Interviewer: The target is a bacterial polyketide cyclase/dehydrase/lipid transport protein, with this sequence: MKYSLKIIIDLPLKDTIDKMDTLENLKKWQDGLISARVISGNFGEQGAKTELKYDFGKRKITMIETILETEMPHHLIAEYRAPGVLNIQKNTFESTEDGKTVWRSENMFKFEGLGMKTLGLLMPGIFKKQSLKYMRDFKSFAESEIA

The starting nanobody, numbered sequentially along its chain, is: QVQLVESGGGLVQAGGSLRLSCAVSGRTSGIYARGWFRQAPGKEREFVATIFWVSGRTLYADSVKGRFTISRDTAKNMVFLQMNSLKIEDTALYYCAVERLSDDPVVVSGDDDYYWGQGTQVTVSS

Modelled complex:
């Protein structure tokens, strides 16, 4: 399963990256995130691993983020692994002529086991909706601190 | 509204060179990238090259790497495609394109994500 998303953020590129690359900010824009803990390397750097624990009420999810490749401020490729789910996310960032940031996110999912494969086939929209929500929530977070 | 006008197409022999130009006018604030796509008869439109306007970074389709060069003139608001070592399979209608942006997050879905020019024909003969 693959999809790509994009958004414009009314903030300069450097400032956008600084807010996104700050571990302590994740809980400020990722609804449901209860724990973010670096387990290997340094947050945001190539090879770094971060444990992310989410509580969505009826579901608790633990995933491991691994930074596969980075050439900041312009791109970051991360892997997100949870039981039965692998997501490869390619993020790119570029400035607009009027000093804003375009964030593009390319997502690839692989599902393992009958349960997760069935969910991916019948309800593919839940992953896309969550990605859109976090993208919108990051924009709101980032822009609210410049008011 | 953005207007895109391509020029520089024509007939050229295989192995030859051609330079395409695209003038961009109208509302250009908020534009971050400009690029070229092409459509051969009976085929889907395909990506050729893009240049990110502020950074100057470029991306190319594998089929044109090393032969095509995208460049910009920021003062004239123009983007160019230098096409060298042309092959018969490069024959296509070449479109200049500017990506549409949104304040809300959107799913990238294809042709609706761009403003398009009318295209300029490139024909490579033996």
């Amino acid at each position: 399963m693959k999809y790509s998303l994009k958004i414009i953020i009314d903030l300069p590129l450097k400032d956008t990256i600084d807010k996104m690359d700050t571990l302590e900010n994740l809980k400020k824009w990722q609804d449901g995130l209860i724990s973010a803990r670096v387990i290997s390397g340094n947050f945001g750097e190539q090879g770094a691993k971060t444990e992310l624990k989410y509580d969505f009420g009826k579901r608790k999810i633990t995933m491991i983020e691994t930074i596969l490749e980075t050439e900041m401020p312009h791109h970051l490729i991360a892997e997100y692994r949870a039981p039965g789910v692998l997501n490869i996310q390619k993020n790119t960032f570029e400035s607009t002529e009027d000093g804003k940031t375009v964030w593009r996110s390319e997502n690839m999912f692989k599902f393992e086991g009958l349960g997760m494969k069935t969910l991916g086939l019948l309800m593919p929209g839940i992953f896309k909706k969550q990605s859109l929500k976090y993208m919108r929530d990051f924009k709101s977070f980032a822009e609210s601190e410049i008011a | 509204q953005v207007q895109l006008v391509e020029s520089g197409g024509g007939l050229v022999q295989a192995g030859g060179s051609l330079r395409l130009s695209c003038a961009v006018s109208g509302r250009t604030s908020g534009i971050y990238a400009r690029g070229w796509f092409r459509q051969a008869p009976g085929k889907e439109r395909e990506f050729v090259a893009t240049i990110f306007w502020v950074s100057g970074r470029t991306l190319y389709a594998d089929s044109v790497k090393g032969r095509f060069t995208i460049s910009r003139d920021t003062a004239k608001n123009m983007v160019f495609l230098q096409m060298n070592s042309l092959k018969i399979e490069d024959t296509a209608l070449y479109y200049c394109a500017v990506e549409r942006l949104s304040d809300d997050p959107v799913v990238v879905s294809g042709d609706d994500d761009y403003y398009w020019g009318q295209g300029t024909q490139v024909t490579v003969s033996s």

All structures and effects on binding discussed here are computed predictions, not laboratory measurements.

The first candidate is L101V+P105V, in the binder's CDR3 loop. Leu101 rests against the target's Val102, and Pro105 against its Ile7, Leu132, Met135 and Arg136. What happens?

Designer: It ranks higher than the start and becomes the template, the design that further replacements build on. Val101 keeps the target's Val102 and adds its Lys6, Ile7 and Ile8, while Val105 keeps the proline's partners except Met135. Valine favors an extended backbone, which may suit a loop lying along a target strand, but neither replacement can be credited alone.

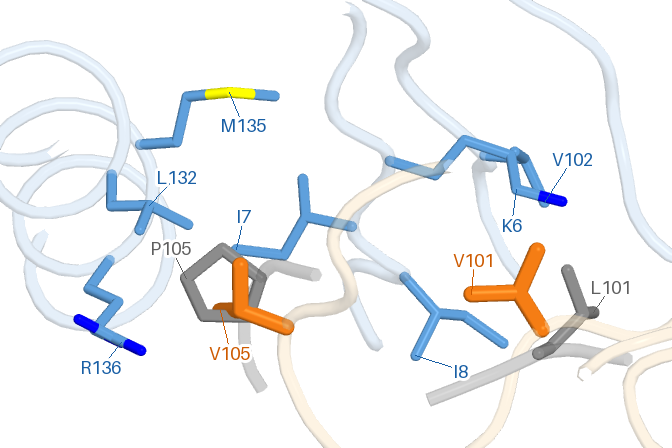
L101V+P105V, with old side chains in gray, new ones in orange, and target residues including Ile7, Ile8, Val102 and Leu132 in blue. Throughout, dashed lines are the polar contacts of just the one model drawn; the text follows the consensus of the predictions, so the two can differ.

Interviewer: The binder's Ser102 only grazes the target's Ile8. What does S102L do?

Designer: It scores about level with the template, which stays. Leucine also just brushes Ile8, and contacts elsewhere are both gained and lost. The extra bulk probably finds little to rest against.

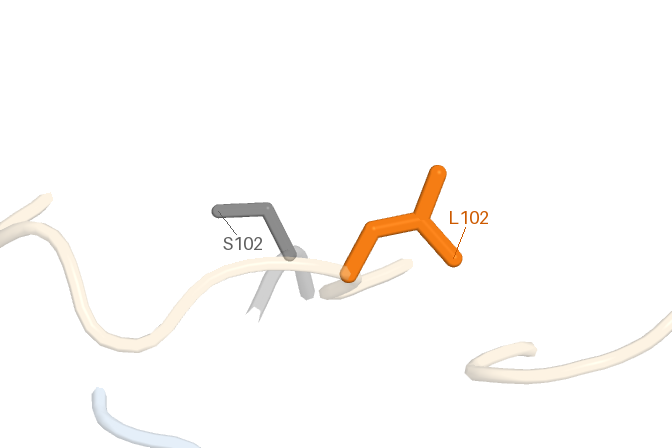
S102L, with no target residue near enough to be drawn.

Interviewer: In CDR2, Arg57 lies against the target's His74 and forms a salt bridge with its Glu94. How does R57E fare?

Designer: The modelled interaction gets much weaker. Both contacts disappear, and the glutamate sits near the target's Glu71. Reversing the charge likely turns attraction into repulsion at this acidic patch.

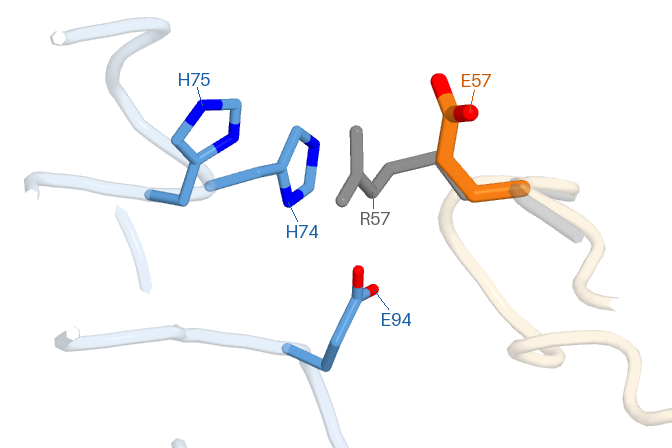
R57E beside the target's His74, His75 and Glu94.

Interviewer: Y32F+R57P changes that arginine along with CDR1's Tyr32, which touches the target's Glu94, Thr96 and Val102. Where does it rank?

Designer: Far lower, and the binder cannot be placed with confidence. Phenylalanine lacks the hydroxyl, while proline removes a positive charge and constrains the backbone. Losing the arginine may matter again, but the two effects cannot be separated.

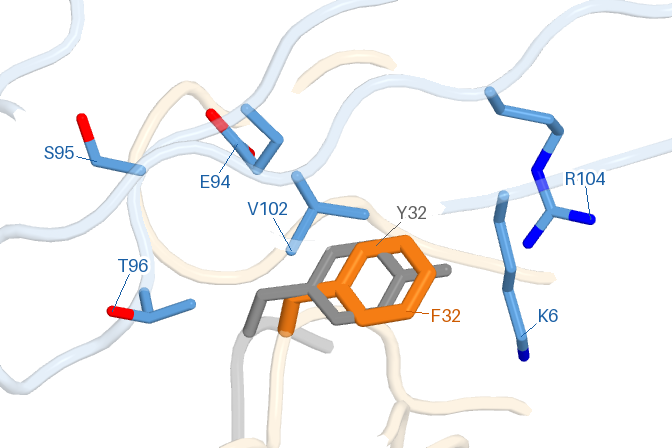
Y32F among target residues including Glu94, Thr96 and Val102.

Interviewer: What about R100Y+V105P? The binder's Arg100 has only a light contact with the target's Lys6, and Val105 meets the target's Ile7, Leu132 and Arg136.

Designer: The ranking is essentially unchanged, so the template stays. Tyr100 skims Lys6 just as lightly, and Pro105 keeps Ile7 and Arg136 but not Leu132. The binder's Tyr32 also loses the target's Glu94. Position 100 seems not to need its charge, at least in this pairing.

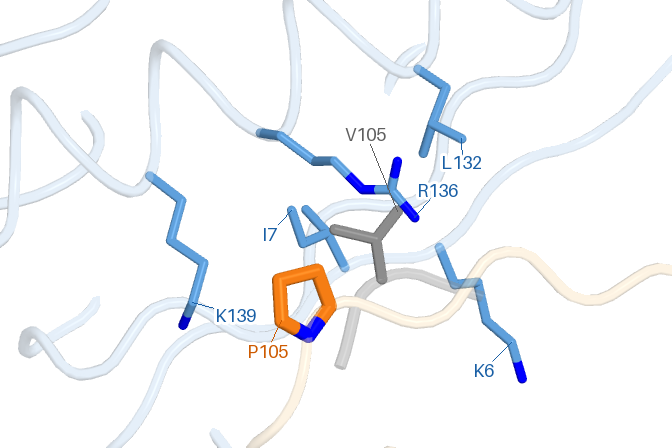
V105P near target residues including Ile7, Leu132 and Arg136.

Interviewer: V101T alters the binder valine that touches the target's Lys6, Ile7, Ile8 and Val102. What is the result?

Designer: It scores below the template. Threonine keeps only Ile8 and Val102, and the binder's Tyr32 again leaves the target's Glu94. Threonine has nearly valine's shape, with a hydroxyl in place of a methyl, so this spot probably prefers a nonpolar side chain.

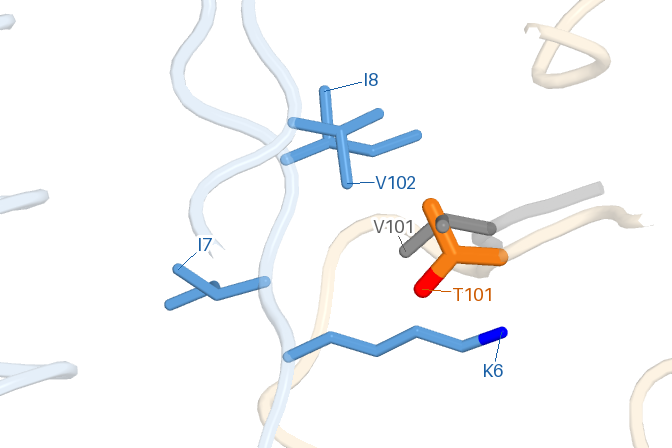
V101T with the target's Lys6, Ile7, Ile8 and Val102.

Interviewer: CDR1's Arg34 makes a salt bridge with the target's Glu97. How does R34L compare?

Designer: The modelled interaction gets stronger, and R34L joins L101V+P105V in the template. Leu34 has no stable contact with the target, so the contacts don't explain the gain. An exposed salt bridge can be worth little because water competes for both charges, and leucine might support the binder's own fold, but that is conjecture.

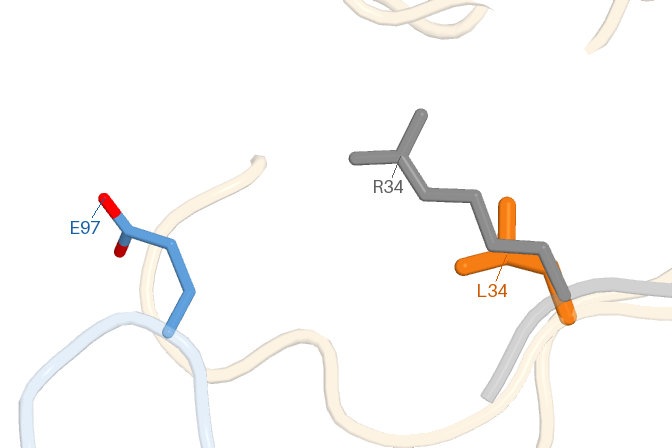
R34L and the target's Glu97.

Interviewer: The binder's Ile31 shares a backbone hydrogen bond with that same Glu97. What comes of I31E?

Designer: It ranks lower than the new template. Glu31 holds no steady contact, although the binder's Arg27 now pairs with the target's Glu97, and its Val54 reaches the target's Thr96 and Glu97. A negative charge near the target's acidic Glu97 and Asp98 may displace the loop.

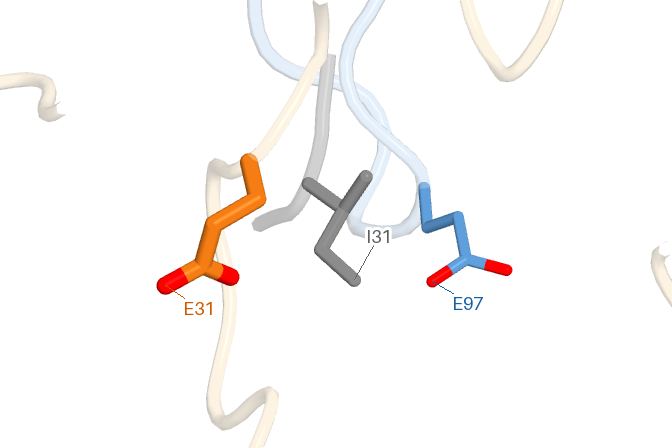
I31E and the target's Glu97.

Interviewer: Take F52R+V105P. CDR2's Phe52 leans on the target's Glu94, and Val105 now touches the target's Leu5, Ile7, Leu132, Met135 and Arg136.

Designer: That pair scores below the template. Arg52 still touches Glu94 without forming a salt bridge, and Pro105 loses Leu5. New salt bridges appear elsewhere, but the one from the binder's Asp104 to the target's Arg136 goes. Since proline is tolerated alongside R100Y, suspicion falls on losing the aromatic ring, though the template differs and neither replacement is isolated.

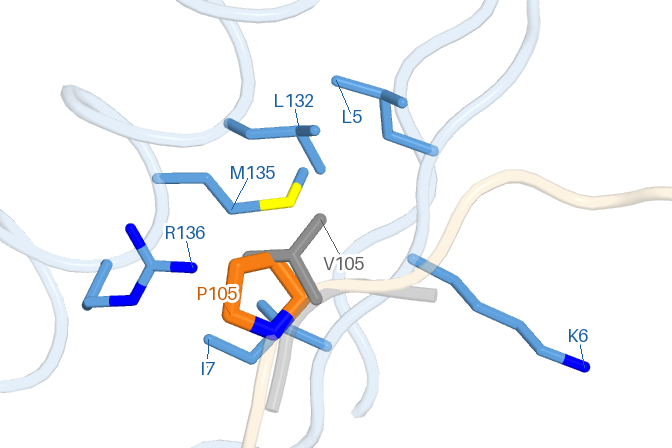
V105P among target residues including Leu5, Ile7, Leu132, Met135 and Arg136.

Interviewer: In CDR3, Glu99 forms salt bridges with the target's Lys6 and Arg104, as Asp104 does with the target's Arg136. What does E99Q+D104Y give?

Designer: A much weaker modelled interaction, with no reliable arrangement of the complex. Removing two negative charges that face basic residues plausibly costs attraction, though each one's share is unknown.

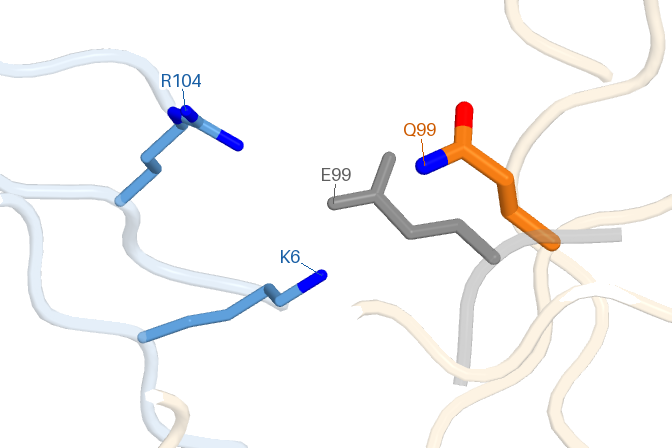
E99Q with the target's Lys6 and Arg104.

Interviewer: And F52V alone, at the binder ring that rests on the target's Glu94?

Designer: It ranks far lower, and the binder's position becomes uncertain. Valine is nonpolar too, so that property alone appears insufficient. Together with the arginine candidate, this suggests that the broad, flat ring matters, whether for covering the target or for bracing CDR2.

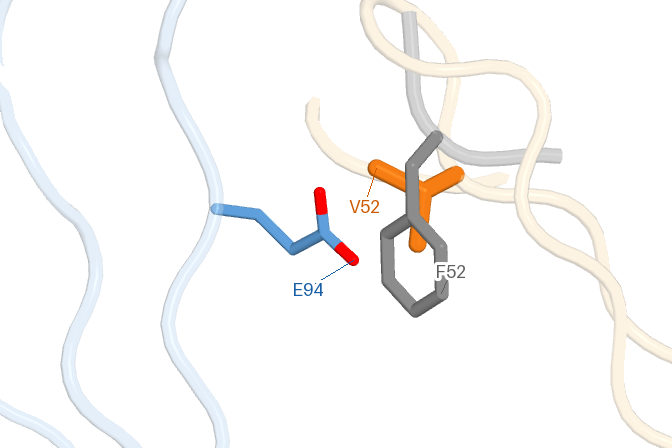
F52V beside the target's Glu94.

Interviewer: Nearby, the binder's Val54 sits against the target's Ser95. How does V54Y score?

Designer: Far below the template. No trustworthy pose emerges, so there are no new contacts to interpret. Tyrosine may simply be too large for the place where CDR2 meets this strand.

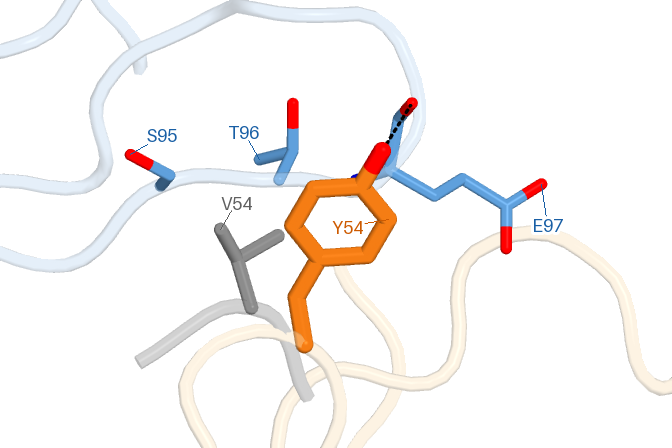
V54Y with the target's Ser95, Thr96 and Glu97.

Interviewer: Consider Y32I+V108F. Tyr32 covers the target's Glu94, Thr96 and Val102. CDR3's Val108 bonds backbone to backbone with the target's Ser4 and nestles against its Ser4, Leu5 and Arg104.

Designer: The modelled interaction gets far weaker. Ile32 retains only Val102, while Phe108 touches the target's Leu5, Lys128 and Leu132. Despite some new contacts elsewhere, backbone bonds to the target's Ser4, Lys6 and Ile8 vanish, as does the salt bridge to its Arg136. The larger ring may pry CDR3 off the strand, but the change at 32 could contribute too.

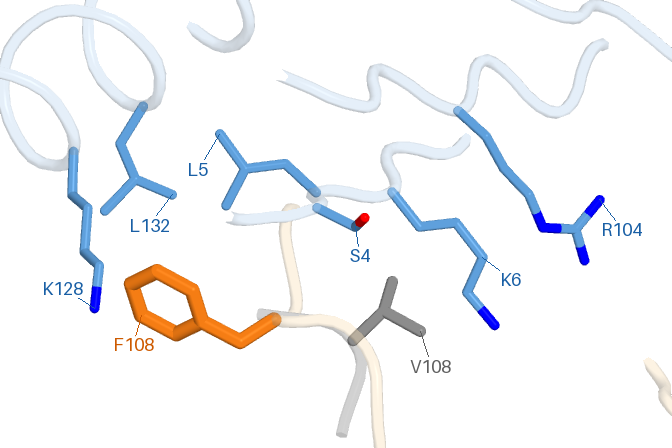
V108F among target residues including Ser4, Leu5, Lys128 and Leu132.

Interviewer: The binder's Ser55 hydrogen-bonds to the target's Glu94, and its Asp104 pairs with the target's Arg136. Where does S55T+D104N land?

Designer: It ranks much lower, without a dependable placement. Threonine's extra methyl may crowd the hydrogen bond, and asparagine cannot form a salt bridge. Both candidates that remove Asp104 fall sharply, but each carries a second replacement, so the importance of that charge remains an inference.

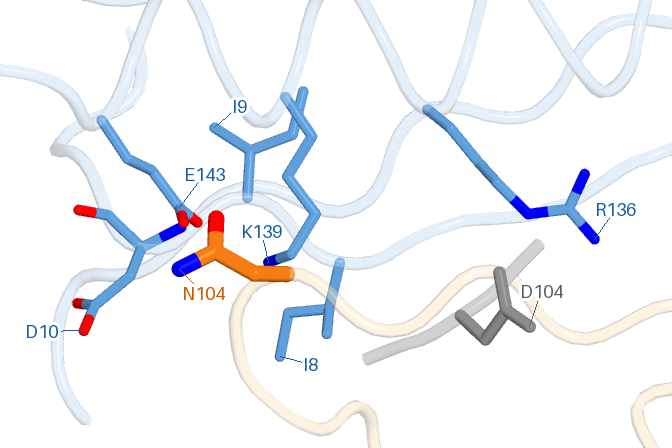
D104N, laid onto the template's pose, near target residues including Arg136 and Lys139.

Interviewer: What about Y32G by itself, at the binder tyrosine lying over the target's Glu94, Thr96 and Val102?

Designer: It scores below the template. Glycine makes only faint contact with the target's Ser95 and Thr96. The binder's Val54 and Val106 pick up contacts, while its Val108 loses the target's Arg104. The tyrosine likely supplies packing that these adjustments cannot replace, and glycine may also loosen the loop.

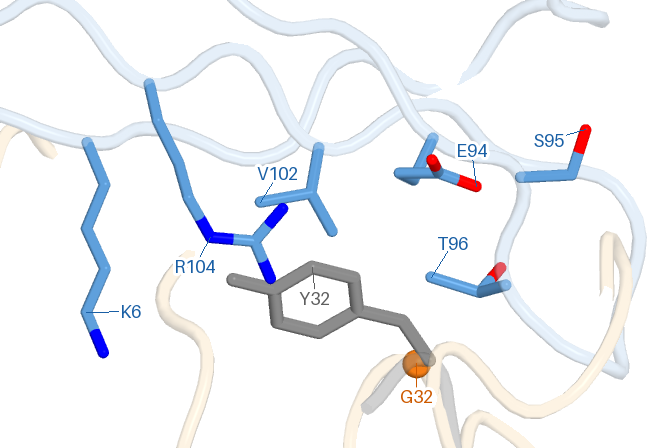
Y32G among target residues including Glu94, Ser95, Thr96 and Val102.

Interviewer: V54S+V106T changes two binder valines. Val54 touches the target's Ser95, and Val106 has a backbone hydrogen bond with the target's Lys6. What is predicted?

Designer: The modelled interaction gets much weaker, and no convincing complex results. Threonine could in principle keep the backbone bond, so added polarity at either site may be responsible, but there are no contacts to confirm it.

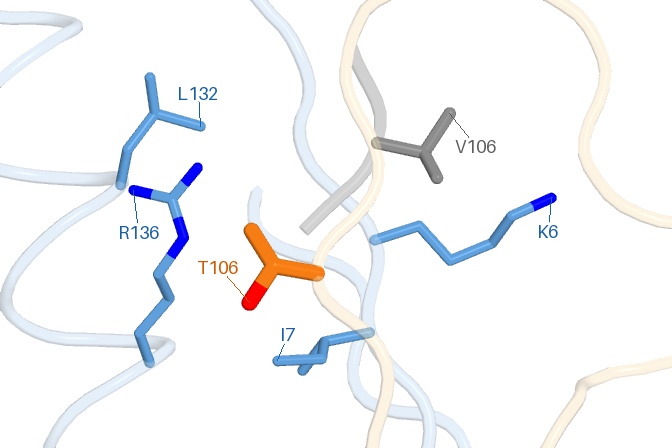
V106T, laid onto the template's pose, with the target's Lys6, Ile7, Leu132 and Arg136.

Interviewer: How about V108P, where the binder's valine bonds to the target's Ser4 backbone and also touches its Leu5 and Arg104?

Designer: It ranks lower. Proline hardly reaches Ser4. The binder's Ser102 also loses its backbone bond to the target's Ile8, and its Val105 loses the target's Ile7 and Met135. Proline has no amide hydrogen to donate and fits poorly in strands, so it probably disturbs the pairing along CDR3.

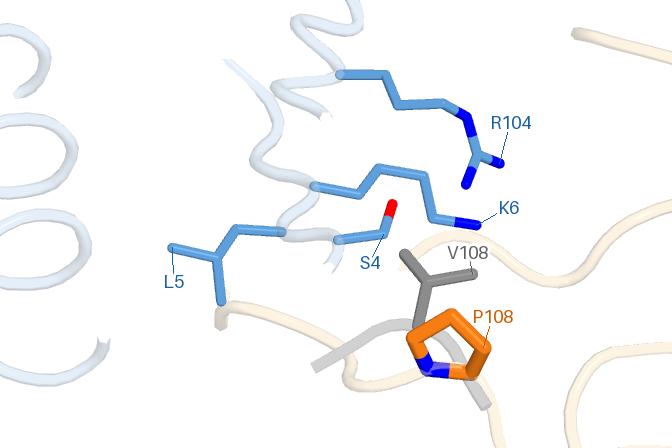
V108P with the target's Ser4, Leu5, Lys6 and Arg104.

Interviewer: Which design is best overall?

Designer: The template carrying R34L+L101V+P105V. It ranks higher than the start, and its interface is predicted with moderate confidence. Its sequence is: QVQLVESGGGLVQAGGSLRLSCAVSGRTSGIYALGWFRQAPGKEREFVATIFWVSGRTLYADSVKGRFTISRDTAKNMVFLQMNSLKIEDTALYYCAVERVSDDVVVVSGDDDYYWGQGTQVTVSS

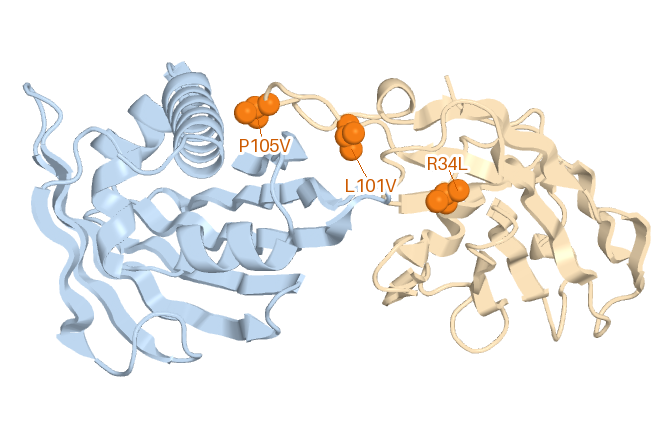
The whole final complex, with the target in pale blue, the binder in pale orange, and the side chains of R34L+L101V+P105V as orange spheres.

Interviewer: What does this target want from a binder?

Designer: The predictions favor a CDR3 that pairs like a strand with the target's Ser4, Lys6 and Ile8, through the backbones of binder residues 108, 106 and 102. Compact, nonpolar valines suit binder positions 101, 105, 106 and 108, with the clearest evidence at 101 and 108. Positions 100 and 102 appear more tolerant.

They also favor matched charges: the binder's Arg57 by the target's Glu94 and, less certainly, its Glu99 and Asp104 facing the target's Lys6, Arg104 and Arg136. Not every salt bridge helps, since leucine ranks above arginine at binder position 34. Over the target's Glu94 to Thr96, the preference is for aromatic rings at binder positions 32 and 52, valine at 54 and possibly serine at 55.

In the binder, the predictions argue against acids at 31 or 57, a polar group at 101, a large ring at 54, and proline or perhaps added bulk at 108.